Interviewer: What chemical problem does this site pose?

Designer: The target, a bacterial DUF2442 domain-containing protein, mixes greasy side chains with acidic ones, so a binder must cover the former without stranding the latter. The structures here are computed, and every stated effect on binding comes from calculation rather than experiment.

Interviewer: The target sequence is: MNPRVKAVKARDDYKLEITFSNGEVGMYDCSPLLNFGVFTELKDKIYFQQARAAHGTVVWPHEQDICPDTSYLDSVKIKKSPNKSLQRTGTKSRASTEFCRSAK

The starting nanobody, numbered sequentially like the target, is: EVQLVESGGGLVQAGGSLRLSCAASGSLDGKYTMGWYRQAPGKQRVVVASIFFSGRILYSNSVKGRFTISRDNAKNTVYLQMNSLKPEDTAVYYCWLHFNTGTEYWGQGTQVTVSS

A model of the two together, with the target as the first chain:
């Protein structure tokens, strides 16, 4: 099971700085999404900035979301969280269900 | 430092099929998305399909159900199977590669012409 989104901060140029549940920090570039379907609304920078962490991923007010696995796998890691203490981690996922199987 | 070479374009009758290929070479270290854009004469370049590093696939609405993108990771090659082609699919098709750090590369394009 990949780490889940714990916190998100919108940055310039349609990038998201994402803190994951394992303490890693990654940069996720939304630019490749912006011309596809429901994600076209993200081109409005004020709306883009309303990204928040929920349900283990990034969501926006009109229910756009990024697949939890995609948010981790497609992020470029930029730093680990200070005090990475959470190898405590009964992080074994027994839910093999994809979070975003309906997102298109 | 990345080269993209498209192939497979050509002239086809409406209702026909074509398969485009794009081989990537050069400095391919890192996470990247590959995909296809197209540009009809006098129009802006628009997205057709993308396959993300994670394996996520997205299509523009105009091609859903007719086009299929796929990838061969061993060959660093992406394919676009285009079925049920229509005259409005006539365009130059560009291969595109986007590193997840933001740098992108474009192929030279291959012409697809769909006659009625």
């Amino acid at each position: 099971m990949n780490p889940r989104v714990k916190a998100v901060k919108a940055r310039d140029d349609y990038k998201l700085e994402i803190t994951f549940s394992n303490g890693e920090v990654g940069m996720y570039d939304c630019s490749p999404l912006l011309n596809f379907g429901v994600f076209t609304e993200l081109k409005d920078k004020i709306y883009f900035q309303q990204a928040r962490a929920a349900h283990g991923t990034v969501v926006w007010p009109h229910e756009q979301d990024i697949c939890p696995d995609t948010s981790y796998l497609d992020s470029v890691k930029i730093k680990k969280s200070p005090n990475k203490s959470l190898q405590r981690t009964g992080t074994k996922s027994r839910a093999s269900t994809e979070f975003c199987r309906s997102a298109k | 430092e990345v080269q993209l070479v498209e192939s497979g374009g050509g002239l086809v009758q409406a209702g026909g099929s074509l398969r485009l290929s794009c081989a990537a070479s050069g400095s391919l270290d890192g996470k990247y998305t590959m995909g296809w854009y197209r540009q009809a004469p006098g129009k802006q370049r628009v997205v057709v399909a993308s396959i993300f590093f994670s394996g996520r696939i997205l299509y523009s609405n105009s091609v859903k159900g007719r086009f299929t993108i796929s990838r061969d990771n061993a060959k660093n090659t992406v394919y676009l199977q285009m079925n049920s082609l229509k005259p409005e699919d006539t365009a130059v098709y560009y291969c595109w590669l986007h590193f997840n750090t933001g740098t992108e590369y474009w192929g030279q394009g291959t012409q697809v012409t769909v006659s009625s």

What about methionine in place of the nanobody's Leu58, with proline in place of Gly102?

Designer: Leu58, in CDR2, rests on target Phe36, while Gly102, in CDR3, grazes target Asp29. The pair brings a large predicted loss, with no reliable pose. Proline may strain the loop, but either substitution could be responsible.

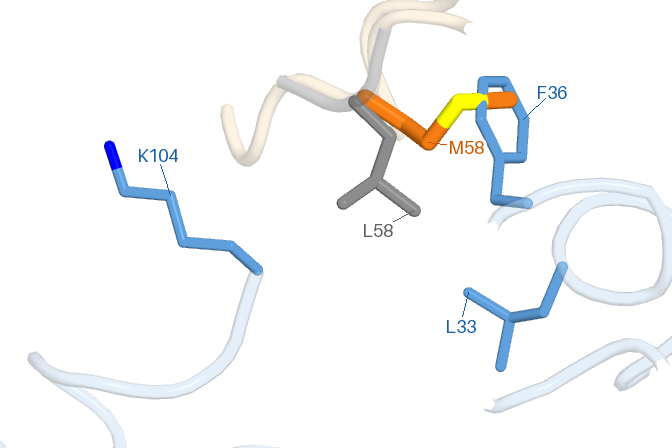
Methionine in place of Leu58, overlaid on the earlier pose near target Leu33 and Phe36, with the old side chain gray, the new orange and target residues blue. Only one of the repeated predictions is pictured each time, with dashes for its possible hydrogen bonds; only those that persist from model to model count as bonds in the text.

Interviewer: And methionine in place of Arg56, with proline in place of Asn100?

Designer: Arg56, in CDR2, brushes target Cys67, Thr70 and Cys100; Asn100, in CDR3, hydrogen-bonds to the backbone of target Asp74. The prediction is essentially unchanged, so the starting design stays. Met56 meets target Thr70, and Pro100 replaces the binder's Thr101 against target Val76. New packing may offset the missing bond.

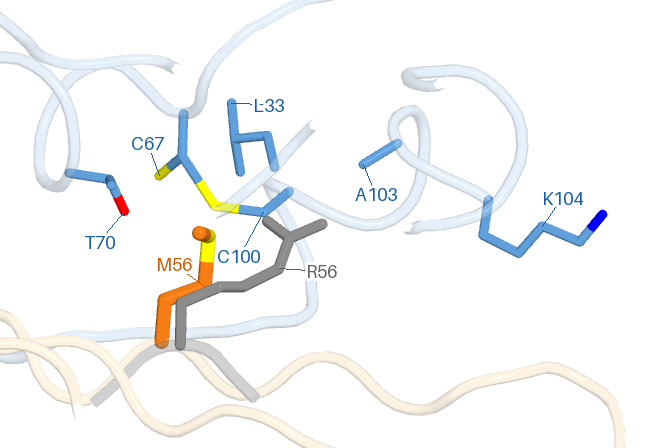
Methionine in place of Arg56, near target Cys67 and Thr70.

Interviewer: Tryptophan in place of Phe52, and aspartate in place of Ser54?

Designer: Both are in CDR2. Phe52 covers target Pro32 and Leu33, while Ser54 touches target Leu73 and hydrogen-bonds to Asp74 through both backbone and side chain. This candidate comes out far behind in the prediction, lacking a dependable pose. Aspartate might repel target Asp74, though the larger ring could also interfere.

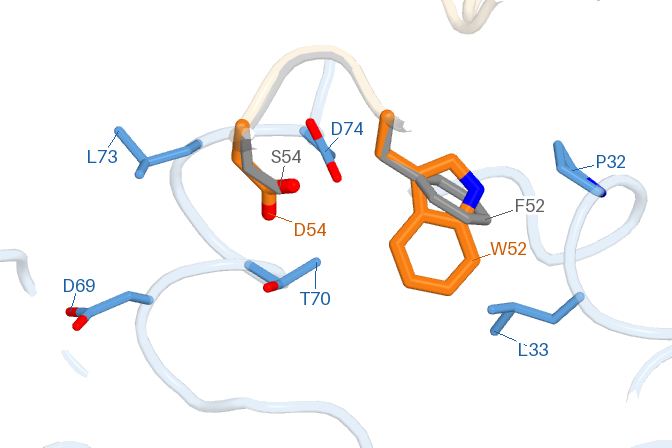
Tryptophan in place of Phe52 and aspartate in place of Ser54, overlaid on the earlier pose near target Pro32, Leu33 and Asp74.

Interviewer: How about isoleucine in place of Ser54, with asparagine in place of Gly102?

Designer: Ser54 bonds to target Asp74, and Gly102 skims target Asp29. The calculation strongly disfavors the pair and settles on no clear pose. Isoleucine lacks serine's hydroxyl, a plausible cause, but losing glycine's flexibility may matter too.

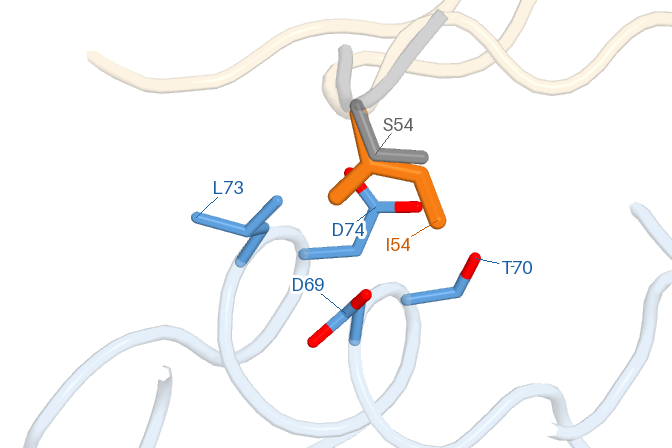
Isoleucine in place of Ser54, overlaid on the earlier pose near target Leu73 and Asp74.

Interviewer: What does asparagine in place of Thr101 do?

Designer: Thr101 sits against target Val76. The result is a predicted loss. The binder shifts, and Asn101 only grazes target Lys15, Met27 and Val76. Threonine's methyl group probably suits valine better than an amide does.

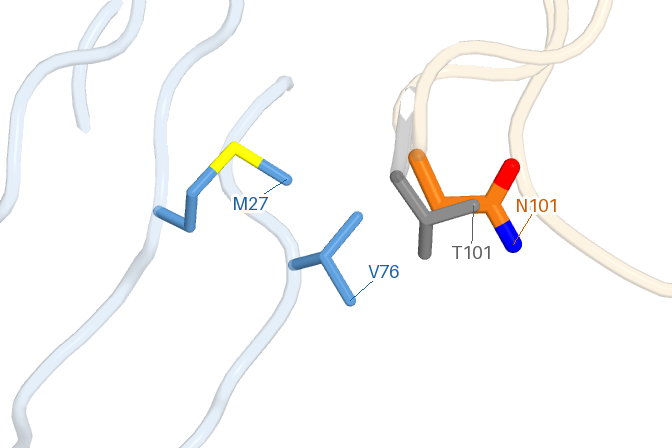
Asparagine in place of Thr101, near target Met27 and Val76.

Interviewer: And phenylalanine in place of Tyr59?

Designer: Tyr59, in CDR2, makes only glancing contact with target Phe36. A predicted gain makes this the best design so far. The pose moves, but Phe59 touches just as lightly, so its contacts don't explain the gain.

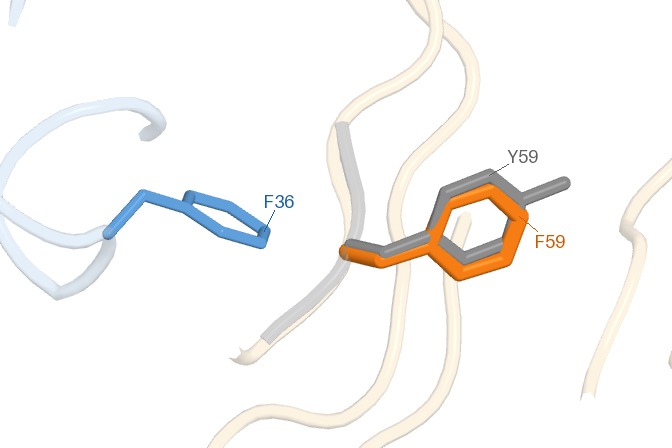
Phenylalanine in place of Tyr59, near target Phe36.

Interviewer: What about tryptophan in place of Phe52 on its own?

Designer: Phe52 lies over target Pro32 and Leu33. The predicted loss is large. Trp52 adds target Tyr28 and Asp74 to those contacts, and the binder repositions, with Lys31 meeting target Asp74 and Arg56 meeting target Thr70. Perhaps the bigger ring fits poorly among its present neighbors.

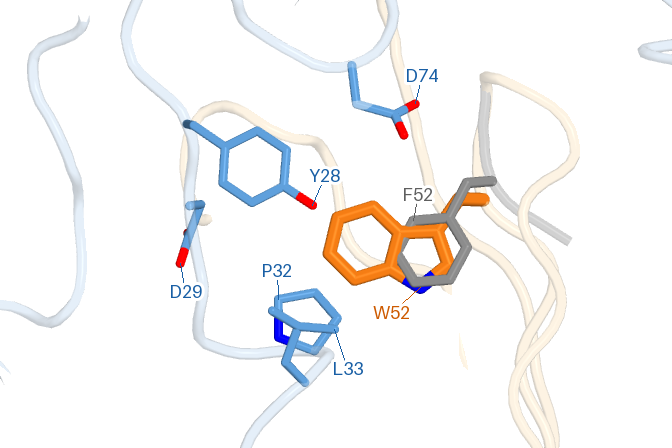
Tryptophan in place of Phe52, near target Tyr28, Pro32, Leu33 and Asp74.

Interviewer: Isoleucine in place of Tyr32, together with asparagine in place of Tyr105?

Designer: Neither tyrosine, in CDR1 and CDR3 respectively, touches the target consistently. The candidate falls far behind in the prediction, without a trustworthy pose. Contacts offer no explanation; one or both rings may support the binder's loops.

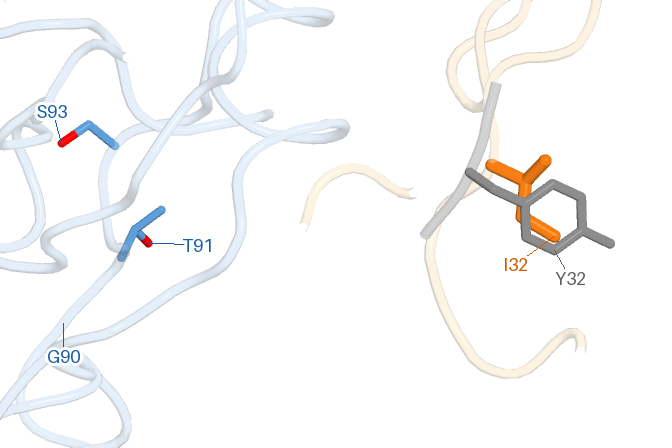
Isoleucine in place of Tyr32, near target Gly90, Thr91 and Ser93.

Interviewer: How does glycine in place of Ser50 fare?

Designer: Ser50, in CDR2, presses against target Phe36. Glycine is favored by the calculation and joins Phe59 in the best design so far. Gly50 scarcely reaches that ring, but the pose shifts: Ser54 now touches and hydrogen-bonds to target Thr70, and Arg56 meets target Phe39. Removing the side chain may let the binder settle more comfortably.

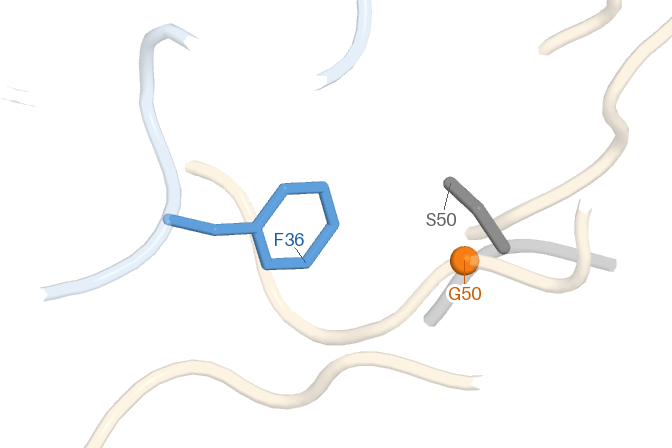
Glycine in place of Ser50, near target Phe36.

Interviewer: From there, tryptophan in place of Phe52, with methionine in place of Arg56?

Designer: Phe52 covers target Pro32 and Leu33. Arg56 now lies against target Phe39 and Cys67 and bonds to the backbone of Asp65. The pair comes out ahead in the prediction and is carried forward. Trp52 spans target Pro32, Leu33, Phe36 and Asp74, and Met56 rests on target Thr70, which loses its hydrogen bond to Ser54. Gly50 may make room for the ring, though Met56 could also contribute.

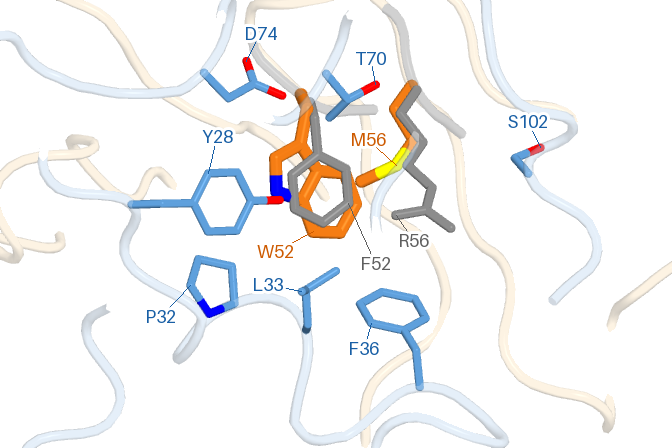
Tryptophan in place of Phe52 and methionine in place of Arg56, near target Pro32, Leu33, Phe36, Thr70 and Asp74.

Interviewer: What about glutamine in place of Ser54, and leucine in place of Phe59?

Designer: Ser54 touches target Thr70 and Leu73 and bonds to Asp74; Phe59 brushes target Phe36. A large predicted loss follows, and the pose becomes uncertain. Glutamine may be too long here, although Ser54 is never replaced alone, so the blame is unclear.

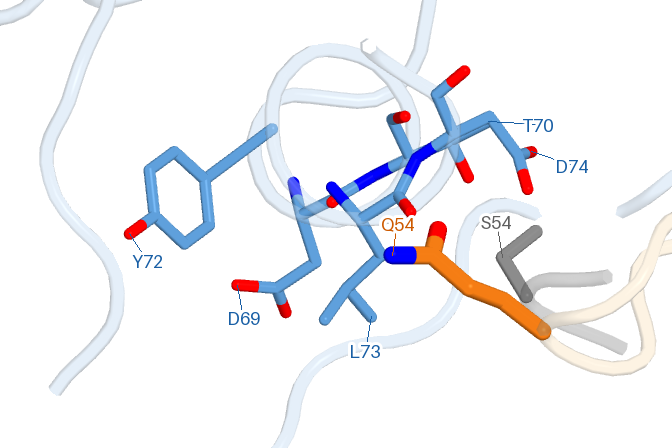
Glutamine in place of Ser54, overlaid on the earlier pose near target Thr70, Leu73 and Asp74.

Interviewer: And phenylalanine in place of Trp52?

Designer: Trp52 contacts target Pro32, Leu33, Phe36 and Asp74. The reversal is disfavored by the calculation. Phe52 keeps only the first two, and Leu58 loses target Phe39, although Ser54 regains its bond to target Thr70. This isolates tryptophan's benefit alongside Gly50 and Met56, probably from wider coverage.

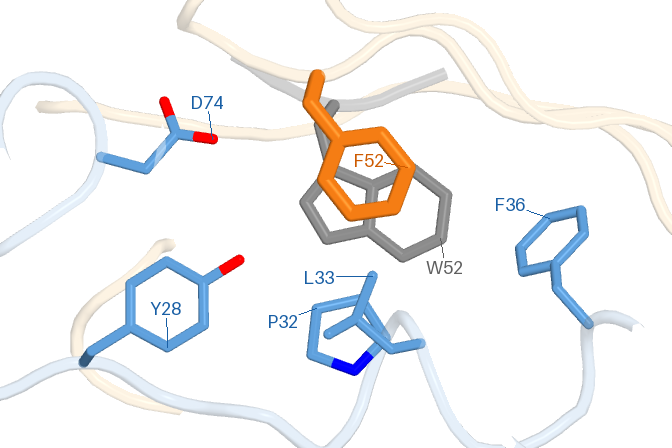
Phenylalanine in place of Trp52, near target Pro32, Leu33, Phe36 and Asp74.

Interviewer: Histidine in place of Asn100, plus glutamate in place of Thr103?

Designer: Asn100 bonds to the backbone of target Asp74, while Thr103, also in CDR3, has no lasting target contact. Together they give a predicted gain and become part of the best design so far. His100 keeps the bond and adds packing against Asp74, whereas Glu103 makes no stable contact. The binder's Lys31 and Thr33 also settle against target Asp74 and Pro32 respectively. Histidine looks the likelier contributor, but the pairing leaves that open.

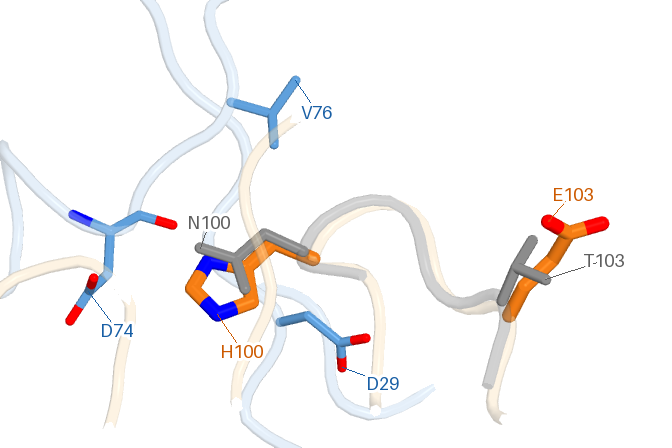
Histidine in place of Asn100 and glutamate in place of Thr103, near target Asp29, Asp74 and Val76.

Interviewer: What happens with serine in place of Lys31?

Designer: Lys31, in CDR1, hydrogen-bonds to the backbone of target Leu73 and Ser75 and lies along Asp74. This comes out behind in the prediction. Ser31 merely brushes Leu73, apparently too short to make those bonds.

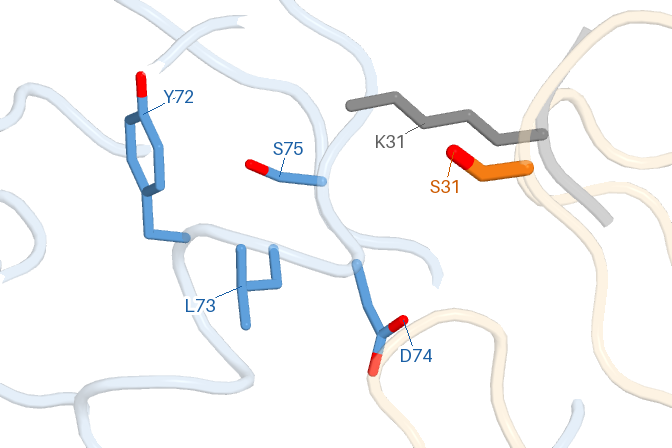
Serine in place of Lys31, near target Leu73, Asp74 and Ser75.

Interviewer: And isoleucine in place of Phe53, with asparagine in place of His98?

Designer: Phe53, in CDR2, skims target Leu73 and Asp74. His98, in CDR3, bonds to target Asp29 and leans on Pro32. The calculation heavily disfavors this candidate. Ile53 touches as lightly as before, but Asn98 loses the bond and hardly reaches Pro32. Thr33 also leaves target Pro32, Tyr37 loses its bond to target Asn35, and Lys31 nears the like-charged target Lys77. That points toward position 98 without isolating it.

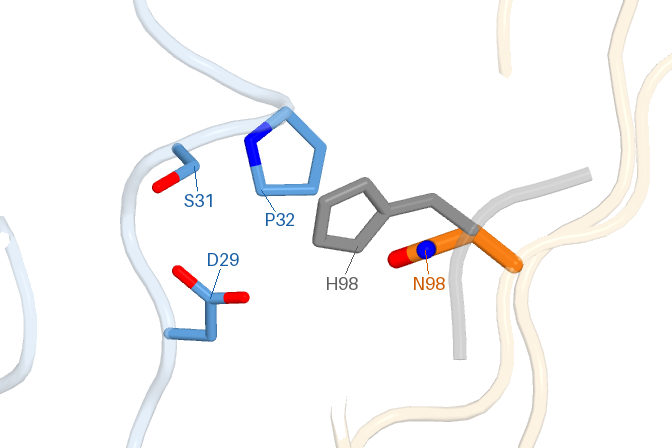
Asparagine in place of His98, near target Asp29 and Pro32.

Interviewer: What about proline in place of His100?

Designer: His100 rests on target Asp74 and bonds to its backbone. The outcome is a predicted loss. Pro100 meets target Val76, which Thr101 leaves; Thr33 loses target Pro32, and Lys31 approaches target Lys77. Proline cannot donate a hydrogen bond. Its earlier neutral result came with Met56 and against asparagine, so histidine's extra packing may explain the difference.

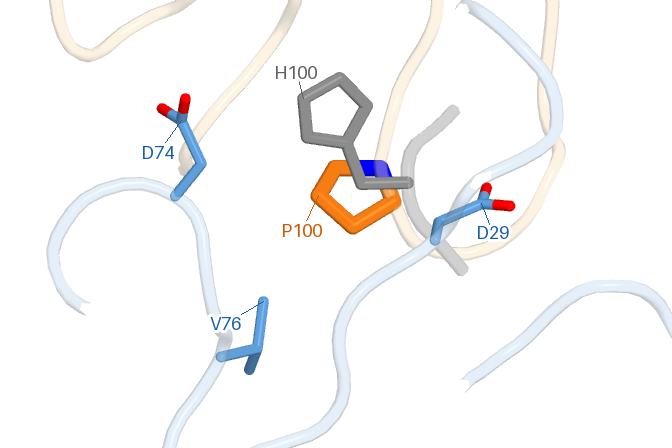
Proline in place of His100, near target Asp74 and Val76.

Interviewer: Which design is best overall?

Designer: The one carrying Gly50, Trp52, Met56, Phe59, His100 and Glu103, which comes out far ahead of the start in the prediction, with a confidently modelled interface.

Its sequence is: EVQLVESGGGLVQAGGSLRLSCAASGSLDGKYTMGWYRQAPGKQRVVVAGIWFSGMILFSNSVKGRFTISRDNAKNTVYLQMNSLKPEDTAVYYCWLHFHTGEEYWGQGTQVTVSS

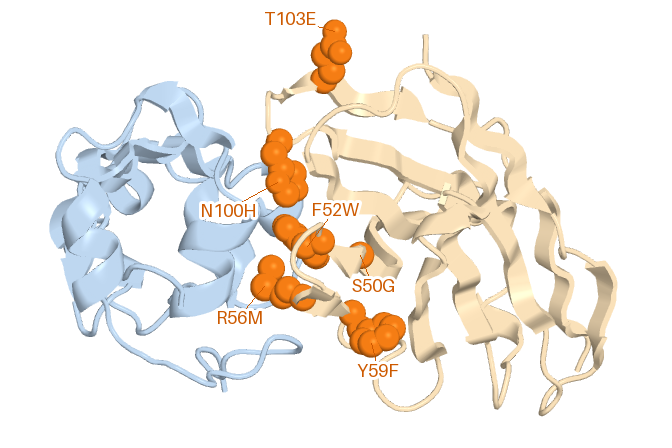
The final complex, with the target pale blue, the binder pale orange and side chains that differ from the start as orange spheres.

Interviewer: So what does this target want from a binder?

Designer: The predictions favor nonpolar cover over target Pro32, Leu33, Phe36 and Phe39, supplied by the binder's Val47, Trp52, Leu58 and Trp96, with tryptophan at 52 favored only alongside Gly50 and Met56. They favor hydrogen-bond donors around the target's Leu73 to Ser75 stretch: long Lys31, small Ser54 and His100. They also favor keeping His98 against target Asp29 and Thr101 against target Val76. They argue against shortening Lys31, putting an amide at 101 or swapping His100 for proline. More tentatively, since these substitutions come in pairs, they discourage replacing Ser54, His98, Gly102 or the tyrosines at 32 and 105.